# Mutational analysis of a nanobody against a GCN5-like N-acetyltransferase

The target was a GCN5-like N-acetyltransferase from Bacillales.

Target sequence: MLKVLKVVTDEQIQDAFNVRTKVFVEEQNVPSELEIDELEAEAAHFVLYNEGLPIGAGRFRVVDNYGKIERICVLKDQRKSGAGVLIMNAIEGYAKSFPLNLLKLNAQISAIPFYEKLGYTVVSSEFLDAGIPHKTMEKHI

Starting nanobody (VHH), numbered sequentially: QLQLVESGGGLVQAGGSMRLSCAASRNVSADWVGWHRQAPGKQRELVAKILFQFISYADSVKGRFTISRDNTKNTVYLQMNSLKVEDTAVYYCAAVDLTIQKAYWGQGTQVTVSS

This is the structural model for those sequences.
Amino acid sequence: MLKVLKVVTDEQIQDAFNVRTKVFVEEQNVPSELEIDELEAEAAHFVLYNEGLPIGAGRFRVVDNYGKIERICVLKDQRKSGAGVLIMNAIEGYAKSFPLNLLKLNAQISAIPFYEKLGYTVVSSEFLDAGIPHKTMEKHI
Amino acid sequence: QLQLVESGGGLVQAGGSMRLSCAASRNVSADWVGWHRQAPGKQRELVAKILFQFISYADSVKGRFTISRDNTKNTVYLQMNSLKVEDTAVYYCAAVDLTIQKAYWGQGTQVTVSS
């Protein structure tokens, strides 16, 4: 059973950061000093469990008049189309509790089709973030 | 609710060393914990921070200060070496509970570096 939770406990925050470390730092070779930033203190954190095991994470923060979705990840051996959708649905549901009309994210090039299916549109040229090509995407809500 | 109590401040000569302690009323291993300082007439500034294995420092203290944590004592430390007169300030411990995005502050401890 897959379950996404907004973090409200110390165990859940640790689980979210462990998943992010495994995906971004260990798998994708993002320098650890770039993976954790000062914006952690401003973000709502999310964790995805499969049968009680943490397998996915993400974070959300309000920036001026838009919601910023960041750090979306699923452990490599757990990547199915449903897992990422569950995380995104939970974050978008939470975002609706704010007076926001716009969601933004920076997608790795390989993930663009995934976000397009969720209604996001590319709005920037390609750029590097931690050495990985990205484009900014937006969704009006 | 989280309470933070700083200790270890005082008077020290330039070039000397001092260790500050921040005792927390609960485990802060999952909190974003930092040391801040406020010199007379200046704005409070972040000096060092720790979250899990991730540590960072202000440029002005890199190579001289070291933040560390002892989770068995719920205590965060700031080791200050090669102290300069400009390090004179009230030093505050702060922790952010990432589950509710709430910050908690200690009362501060005075550090005075004499030339």
């Amino acid at each position: 059973m897959l379950k996404v939770l907004k973090v409200v406990t110390d165990e859940q925050i640790q689980d979210a950061f462990n998943v992010r470390t495994k995906v971004f730092v260990e798998e994708q070779n993002v320098p650890s000093e770039l993976e954790i930033d000062e914006l952690e203190a401003e973000a709502a954190h999310f964790v995805l469990y499969n049968e009680g095991l943490p397998i996915g994470a993400g974070r959300f923060r309000v920036v001026d008049n838009y919601g910023k979705i960041e750090r979306i990840c699923v452990l490599k051996d757990q990547r199915k189309s449903g897992a990422g959708v569950l995380i995104m649905n939970a974050i978008e549901g939470y975002a609706k509790s704010f007076p926001l009309n716009l969601l933004k994210l920076n997608a790795q090039i390989s993930a663009i089709p995934f976000y397009e299916k969720l209604g996001y549109t590319v709005v920037s040229s390609e750029f590097l973030d931690a050495g990985i090509p990205h484009k900014t995407m937006e969704k009006h809500i | 609710q989280l309470q933070l109590v700083e200790s270890g401040g005082g008077l020290v000569q330039a070039g000397g060393s001092m260790r500050l302690s921040c005792a927390a009323s609960r485990n802060v291993s999952a909190d974003w914990v930092g040391w801040h300082r406020q010199a007379p007439g200046k704005q409070r500034e972040l000096v060092a921070k720790i979250l899990f294995q991730f540590i960072s420092y202000a440029d002005s203290v890199k190579g001289r200060f070291t933040i560390s944590r002892d989770n068995t004592k719920n205590t965060v430390y700031l080791q200050m070496n090669s102290l300069k007169v400009e390090d004179t300030a009230v030093y505050y411990c702060a922790a952010v509970d990432l589950t509710i995005q709430k910050a908690y502050w200690g009362q501060g401890t005075q550090v005075t570096v004499s030339s």

All structures and binding effects were computed by a model rather than measured.

## 1. Phe52Ser

The CDR2 mutant Phe52Ser scored below the starting design, which remained the incumbent. Phe52 had lain against Gln14 and Phe17 on a target helix, whereas the mutant could not be placed reliably. A small hydroxyl side chain probably could not replace the packing between two aromatic rings.

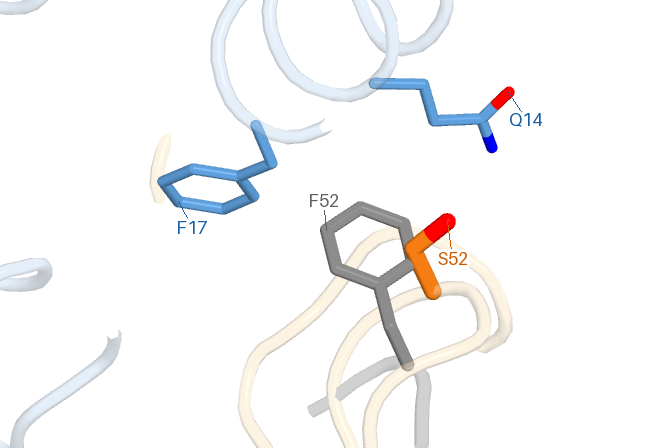
Phe52Ser beside target Gln14 and Phe17, with the old side chain in gray, the new one in orange and target residues in blue. Here and below, any dashes link polar atoms that lie close in one sampled model; a bond that most other predictions lack is treated as absent in the text.

## 2. Lys49His

Predicted binding improved with Lys49His in CDR2, and this mutant became the incumbent. Lys49 had formed a salt bridge with target Glu38, while histidine rested against the loop residue Asp37. The gain despite a lost charge pair suggested that a compact ring suited this site better than a long, flexible cation.

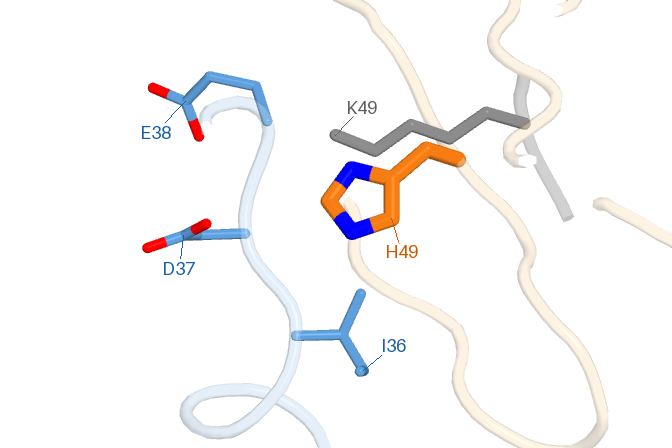
Lys49His with target Ile36, Asp37 and Glu38.

## 3. His49Asp

His49Asp scored far below the incumbent. The histidine contact with target Asp37 gave way to a complex with no dependable arrangement. A carboxylate here would face target Asp37 and Glu38, making charge repulsion a likely cause.

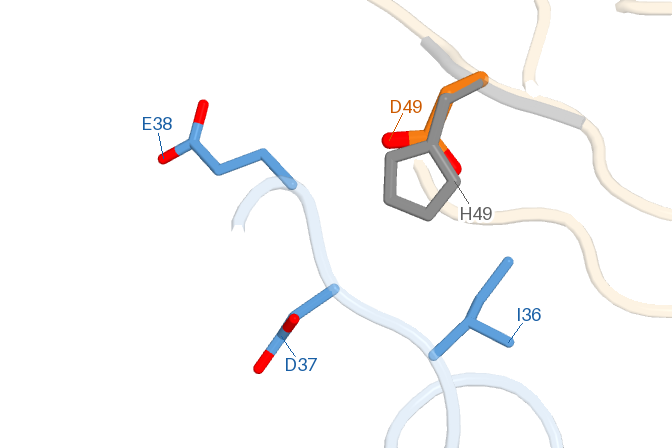
His49Asp near target Ile36, Asp37 and Glu38.

## 4. Phe54Leu

Phe54Leu in CDR2 left predicted binding essentially unchanged and was not retained. Phenylalanine had touched target Thr21, Ser32 and Ile36, of which leucine kept only Ile36. New contacts elsewhere may have compensated: binder His49 reached target Ile36, and binder Ser56 met target Glu33 and hydrogen-bonded to its backbone.

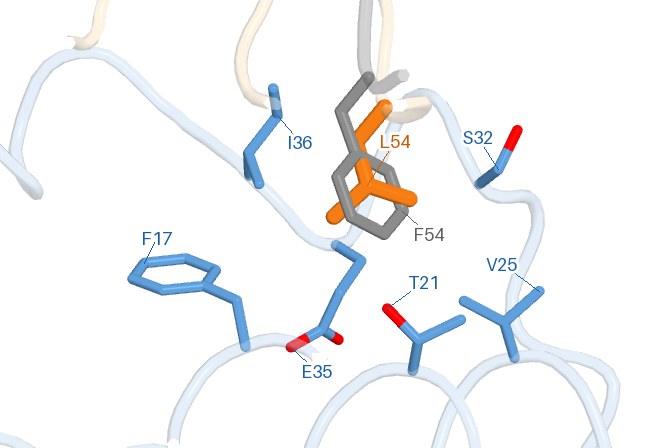
Phe54Leu among target residues including Thr21, Ser32 and Ile36.

## 5. Trp32Lys

The modelled interface deteriorated sharply with Trp32Lys in CDR1. Tryptophan had leaned on target Glu38 and Glu40, but the mutant had no well-defined binding position. Although lysine complements these acids in charge, the site may have needed a more hydrophobic side chain.

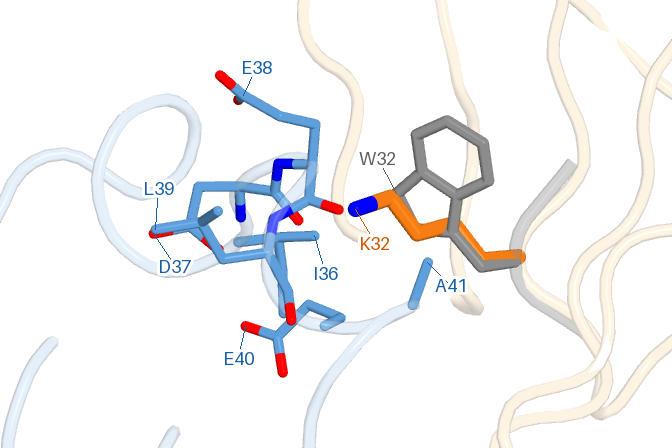
Trp32Lys laid onto the incumbent's pose, beside target Ile36 through Ala41.

## 6. Ser56Asn

The CDR2 mutant Ser56Asn scored about level with the incumbent, so serine stayed. Whereas serine only grazed target Glu33, asparagine packed against it and hydrogen-bonded to its backbone. Such a bond may do little more than replace one with water.

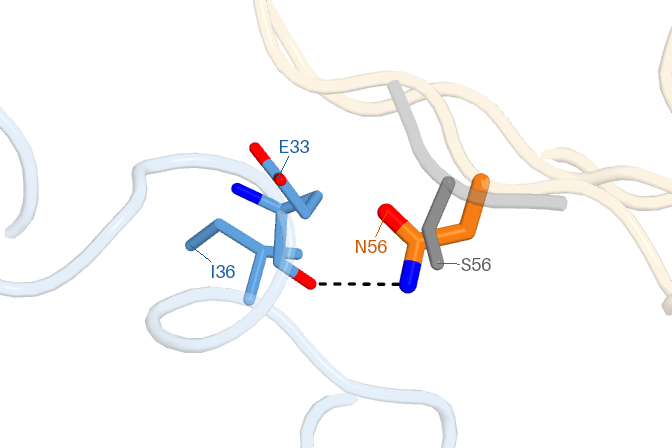
Ser56Asn with target Glu33 and Ile36.

## 7. Trp32Leu

Trp32Leu scored above the incumbent and was carried forward with His49. The indole's packing against target Glu38 and Glu40 was replaced by glancing contacts with Ile36, Asp37 and Glu40, and binder Phe54 lost touch with target Thr21. These sparser contacts did not explain the gain, although a smaller side chain that remained hydrophobic may have been easier to accommodate.

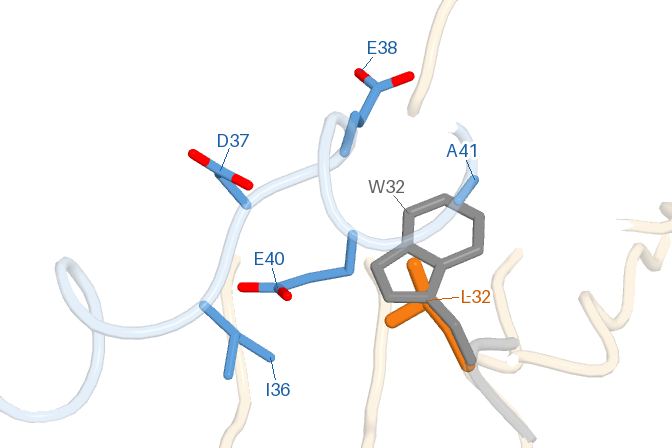
Trp32Leu near target Ile36, Asp37, Glu38, Glu40 and Ala41.

## 8. Val96Ala

With Val96Ala in CDR3, the modelled interface improved, and the mutation joined His49 and Leu32 in the incumbent. Both side chains contacted target Ala41, so the differences lay elsewhere. Binder His49 now reached target Ile36, while binder Gln101 gained a hydrogen bond to the backbone of target Glu42 and a contact with Ala44. Removing valine's branches may have let the loop settle closer.

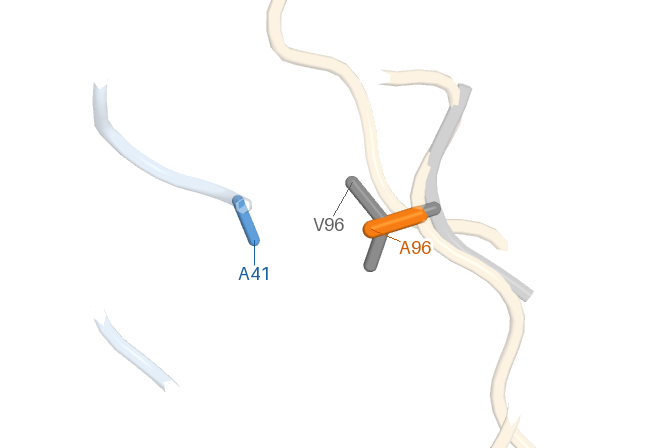
Val96Ala opposite target Ala41.

## 9. Gln101Leu

Predicted binding was reduced by Gln101Leu in CDR3. Glutamine had bonded to the backbone of target Glu42 while lying against Ala43 and Ala44. Leucine touched Glu42 and Ala43, but its side chain cannot form hydrogen bonds, which probably contributed to the decline.

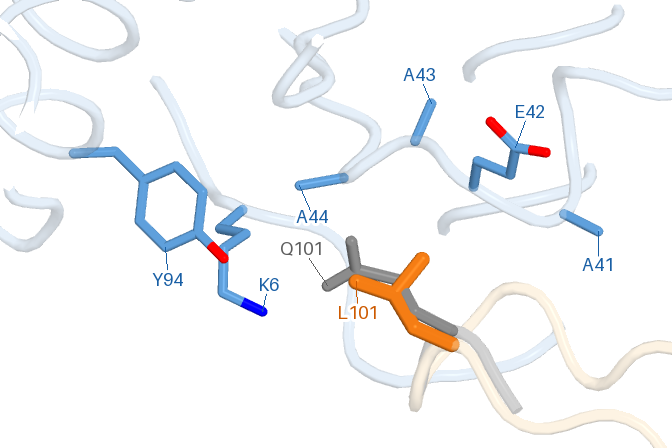
Gln101Leu among target residues including Glu42, Ala43 and Ala44.

## 10. His49Lys

The reversion His49Lys scored below the incumbent. Histidine had spanned target Ile36, Asp37 and Glu38, whereas lysine touched only Ile36 and did not recover its original salt bridge. Binder Gln101 also shifted, gaining target Ala41 but losing Ala44 and the bond to Glu42. The preference for histidine over lysine thus held in both backgrounds.

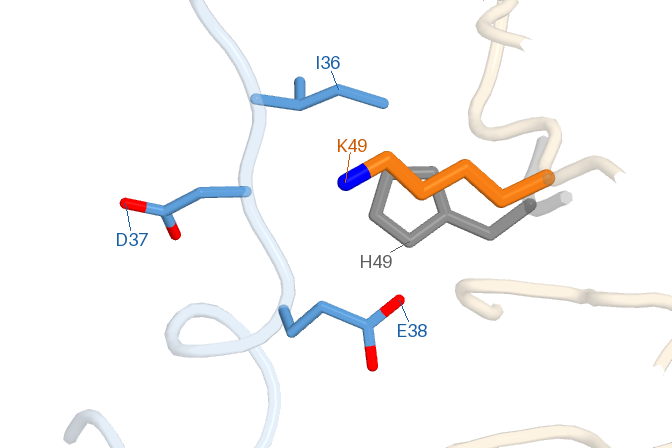
His49Lys beside target Ile36, Asp37 and Glu38.

## 11. Thr99Ser

The modelled interface deteriorated with Thr99Ser in CDR3. Both residues lay against Val8 and Thr9 in a target loop, so the contact partners offered no explanation. Threonine's extra methyl group may have filled the space more fully or restrained the binder loop.

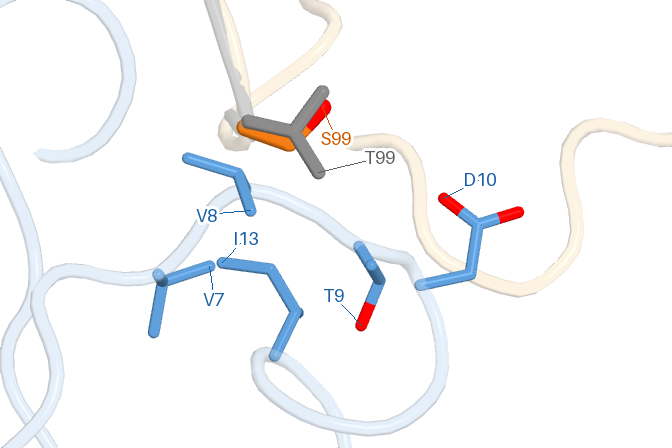
Thr99Ser near target Val7, Val8, Thr9, Asp10 and Ile13.

## 12. Phe52Gly

Phe52Gly greatly reduced predicted binding. In the incumbent, the ring covered target Ile13, Gln14 and Phe17, while glycine made no persistent contact. Deleting the side chain presumably left this largely hydrophobic patch uncovered and may also have loosened CDR2.

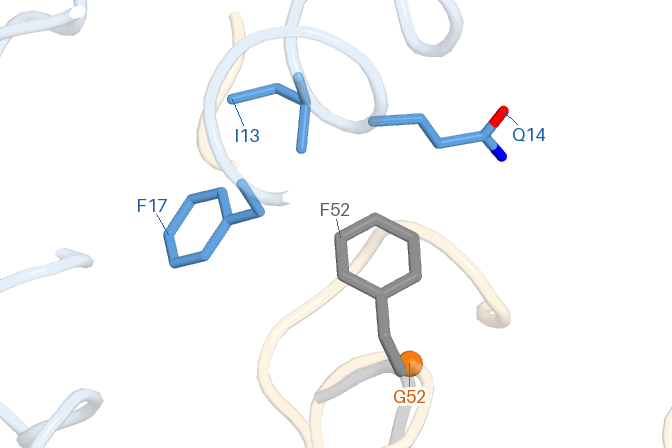
Phe52Gly with target Ile13, Gln14 and Phe17.

## 13. Gln101Phe

The Gln101Phe mutant scored below the incumbent. Phenylalanine preserved the packing against target Ala43 and Ala44 but lacked the hydrogen bond to the Glu42 backbone. Together with the leucine mutant, this pointed to glutamine's amide as the useful feature.

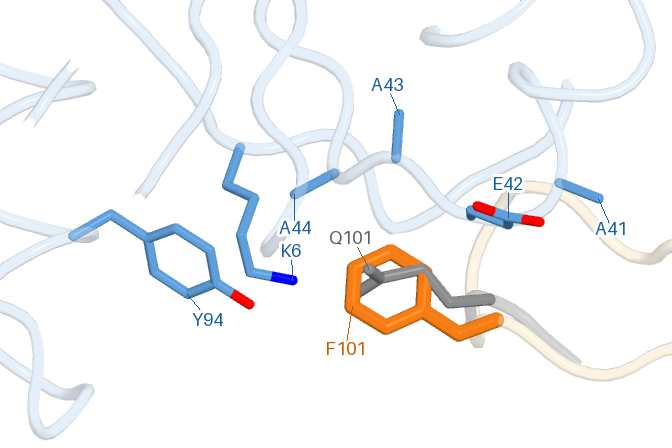
Gln101Phe among target residues including Glu42, Ala43 and Ala44.

## 14. Leu98Trp

A large deterioration of the modelled interface followed Leu98Trp in CDR3. Tryptophan kept leucine's target partners, Ile13, Phe17 and Glu40, and added His45, while binder Gln101 gained a hydrogen bond to target Lys6. However, binder Phe54 and Thr99 lost contact with target Glu35 and Thr9, respectively, and binder Asp97 moved away from the like-charged target Asp10. The bulky indole may have wedged the surfaces apart, outweighing the new contacts and any relief of repulsion.

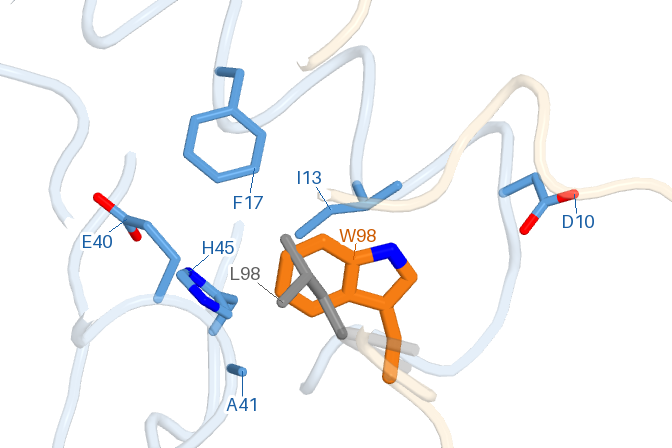
Leu98Trp among target residues including Ile13, Phe17, Glu40 and His45.

## 15. Phe52Gln

Phe52Gln scored far below the incumbent. Glutamine sustained none of the ring's contacts with target Ile13, Gln14 and Phe17. Binder His49 also lost target Ile36, and binder Asp97 drew away from target Asp10. As with serine and glycine, the likely deficit was a broad nonpolar surface, which a longer polar side chain did not supply.

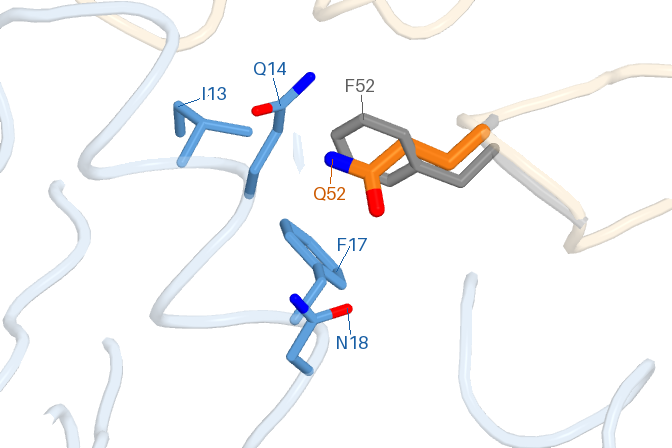
Phe52Gln near target Ile13, Gln14, Phe17 and Asn18.

## 16. Ala30Gly

Ala30Gly in CDR1 reduced predicted binding. Alanine had rested on target Asp10, whereas glycine merely brushed Ile13. Binder Asp97 no longer sat near Asp10, and binder Gln101 lost its bond to target Glu42, suggesting that the methyl group helped to seat the wider interface.

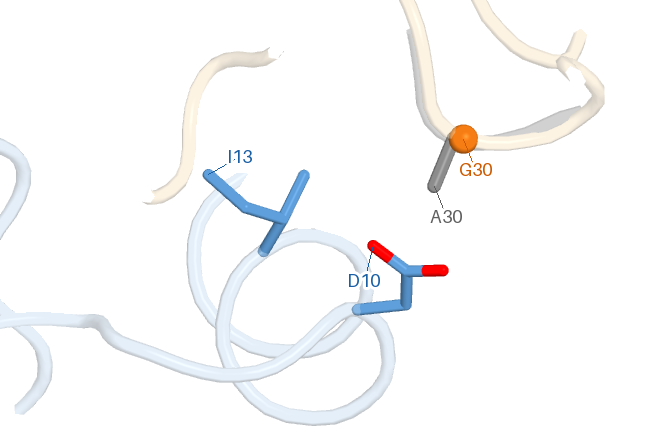
Ala30Gly with target Asp10 and Ile13.

## 17. His49Arg

The modelled interface deteriorated with His49Arg. In place of histidine's packing across target Ile36, Asp37 and Glu38, arginine hydrogen-bonded to the Ile36 backbone, touched Asp37 and formed a salt bridge with Glu38. These apparently favorable contacts did not account for the result. As with lysine, the cost of ordering and desolvating a long charged side chain may have exceeded their benefit.

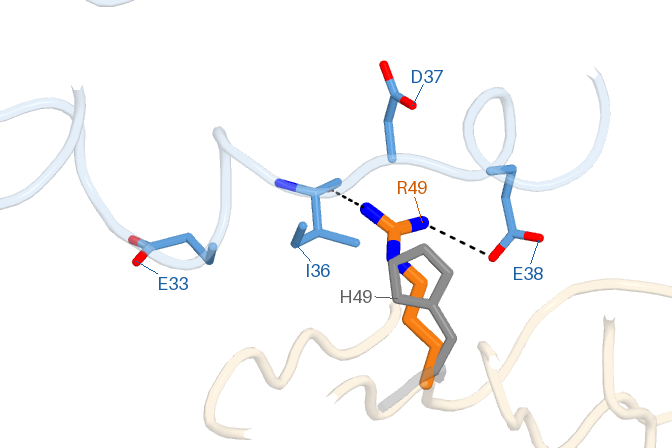
His49Arg beside target Glu33, Ile36, Asp37 and Glu38.

## Final design and target preferences

The best design combined Trp32Leu, Lys49His and Val96Ala. It scored far above the starting nanobody, and its interface was predicted with confidence.

Final sequence: QLQLVESGGGLVQAGGSMRLSCAASRNVSADLVGWHRQAPGKQRELVAHILFQFISYADSVKGRFTISRDNTKNTVYLQMNSLKVEDTAVYYCAAADLTIQKAYWGQGTQVTVSS

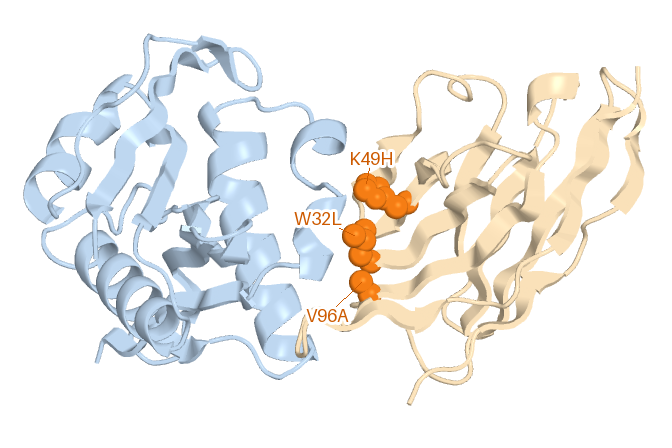
The final complex, with the target in pale blue, the binder in pale orange and side chains that differ from the start as orange spheres.

The predictions favored hydrophobic coverage of the target helix bearing Ile13 and Phe17, supplied by binder Phe52 and Leu98 alongside the untested Leu51. Position 52 did best with its aromatic ring, and position 98 with leucine rather than a bulkier indole. Binder Phe54 covered target Val25, Ser32, Glu35 and Ile36, although leucine had been tolerated there in an earlier background.

Along the acidic target stretch from Ile36 to Ala41, the model preferred compact binder residues: histidine at 49, leucine at 32 and alanine at 96. Elsewhere it favored the amide of binder Gln101 against the target Glu42 backbone, and the methyl-bearing binder residues Thr99 and Ala30 against target Val8 to Asp10.

The changes to avoid, according to the predictions, were glycine or polar residues at binder position 52, tryptophan at 98, hydrophobic replacements at 101 and trimming at 30 or 99. Aspartate at 49 was strongly disfavored, yet lysine at 32 and lysine or arginine at 49 also lost ground. Even on this acidic surface, the predictions favored side chains of suitable size and shape over added positive charge.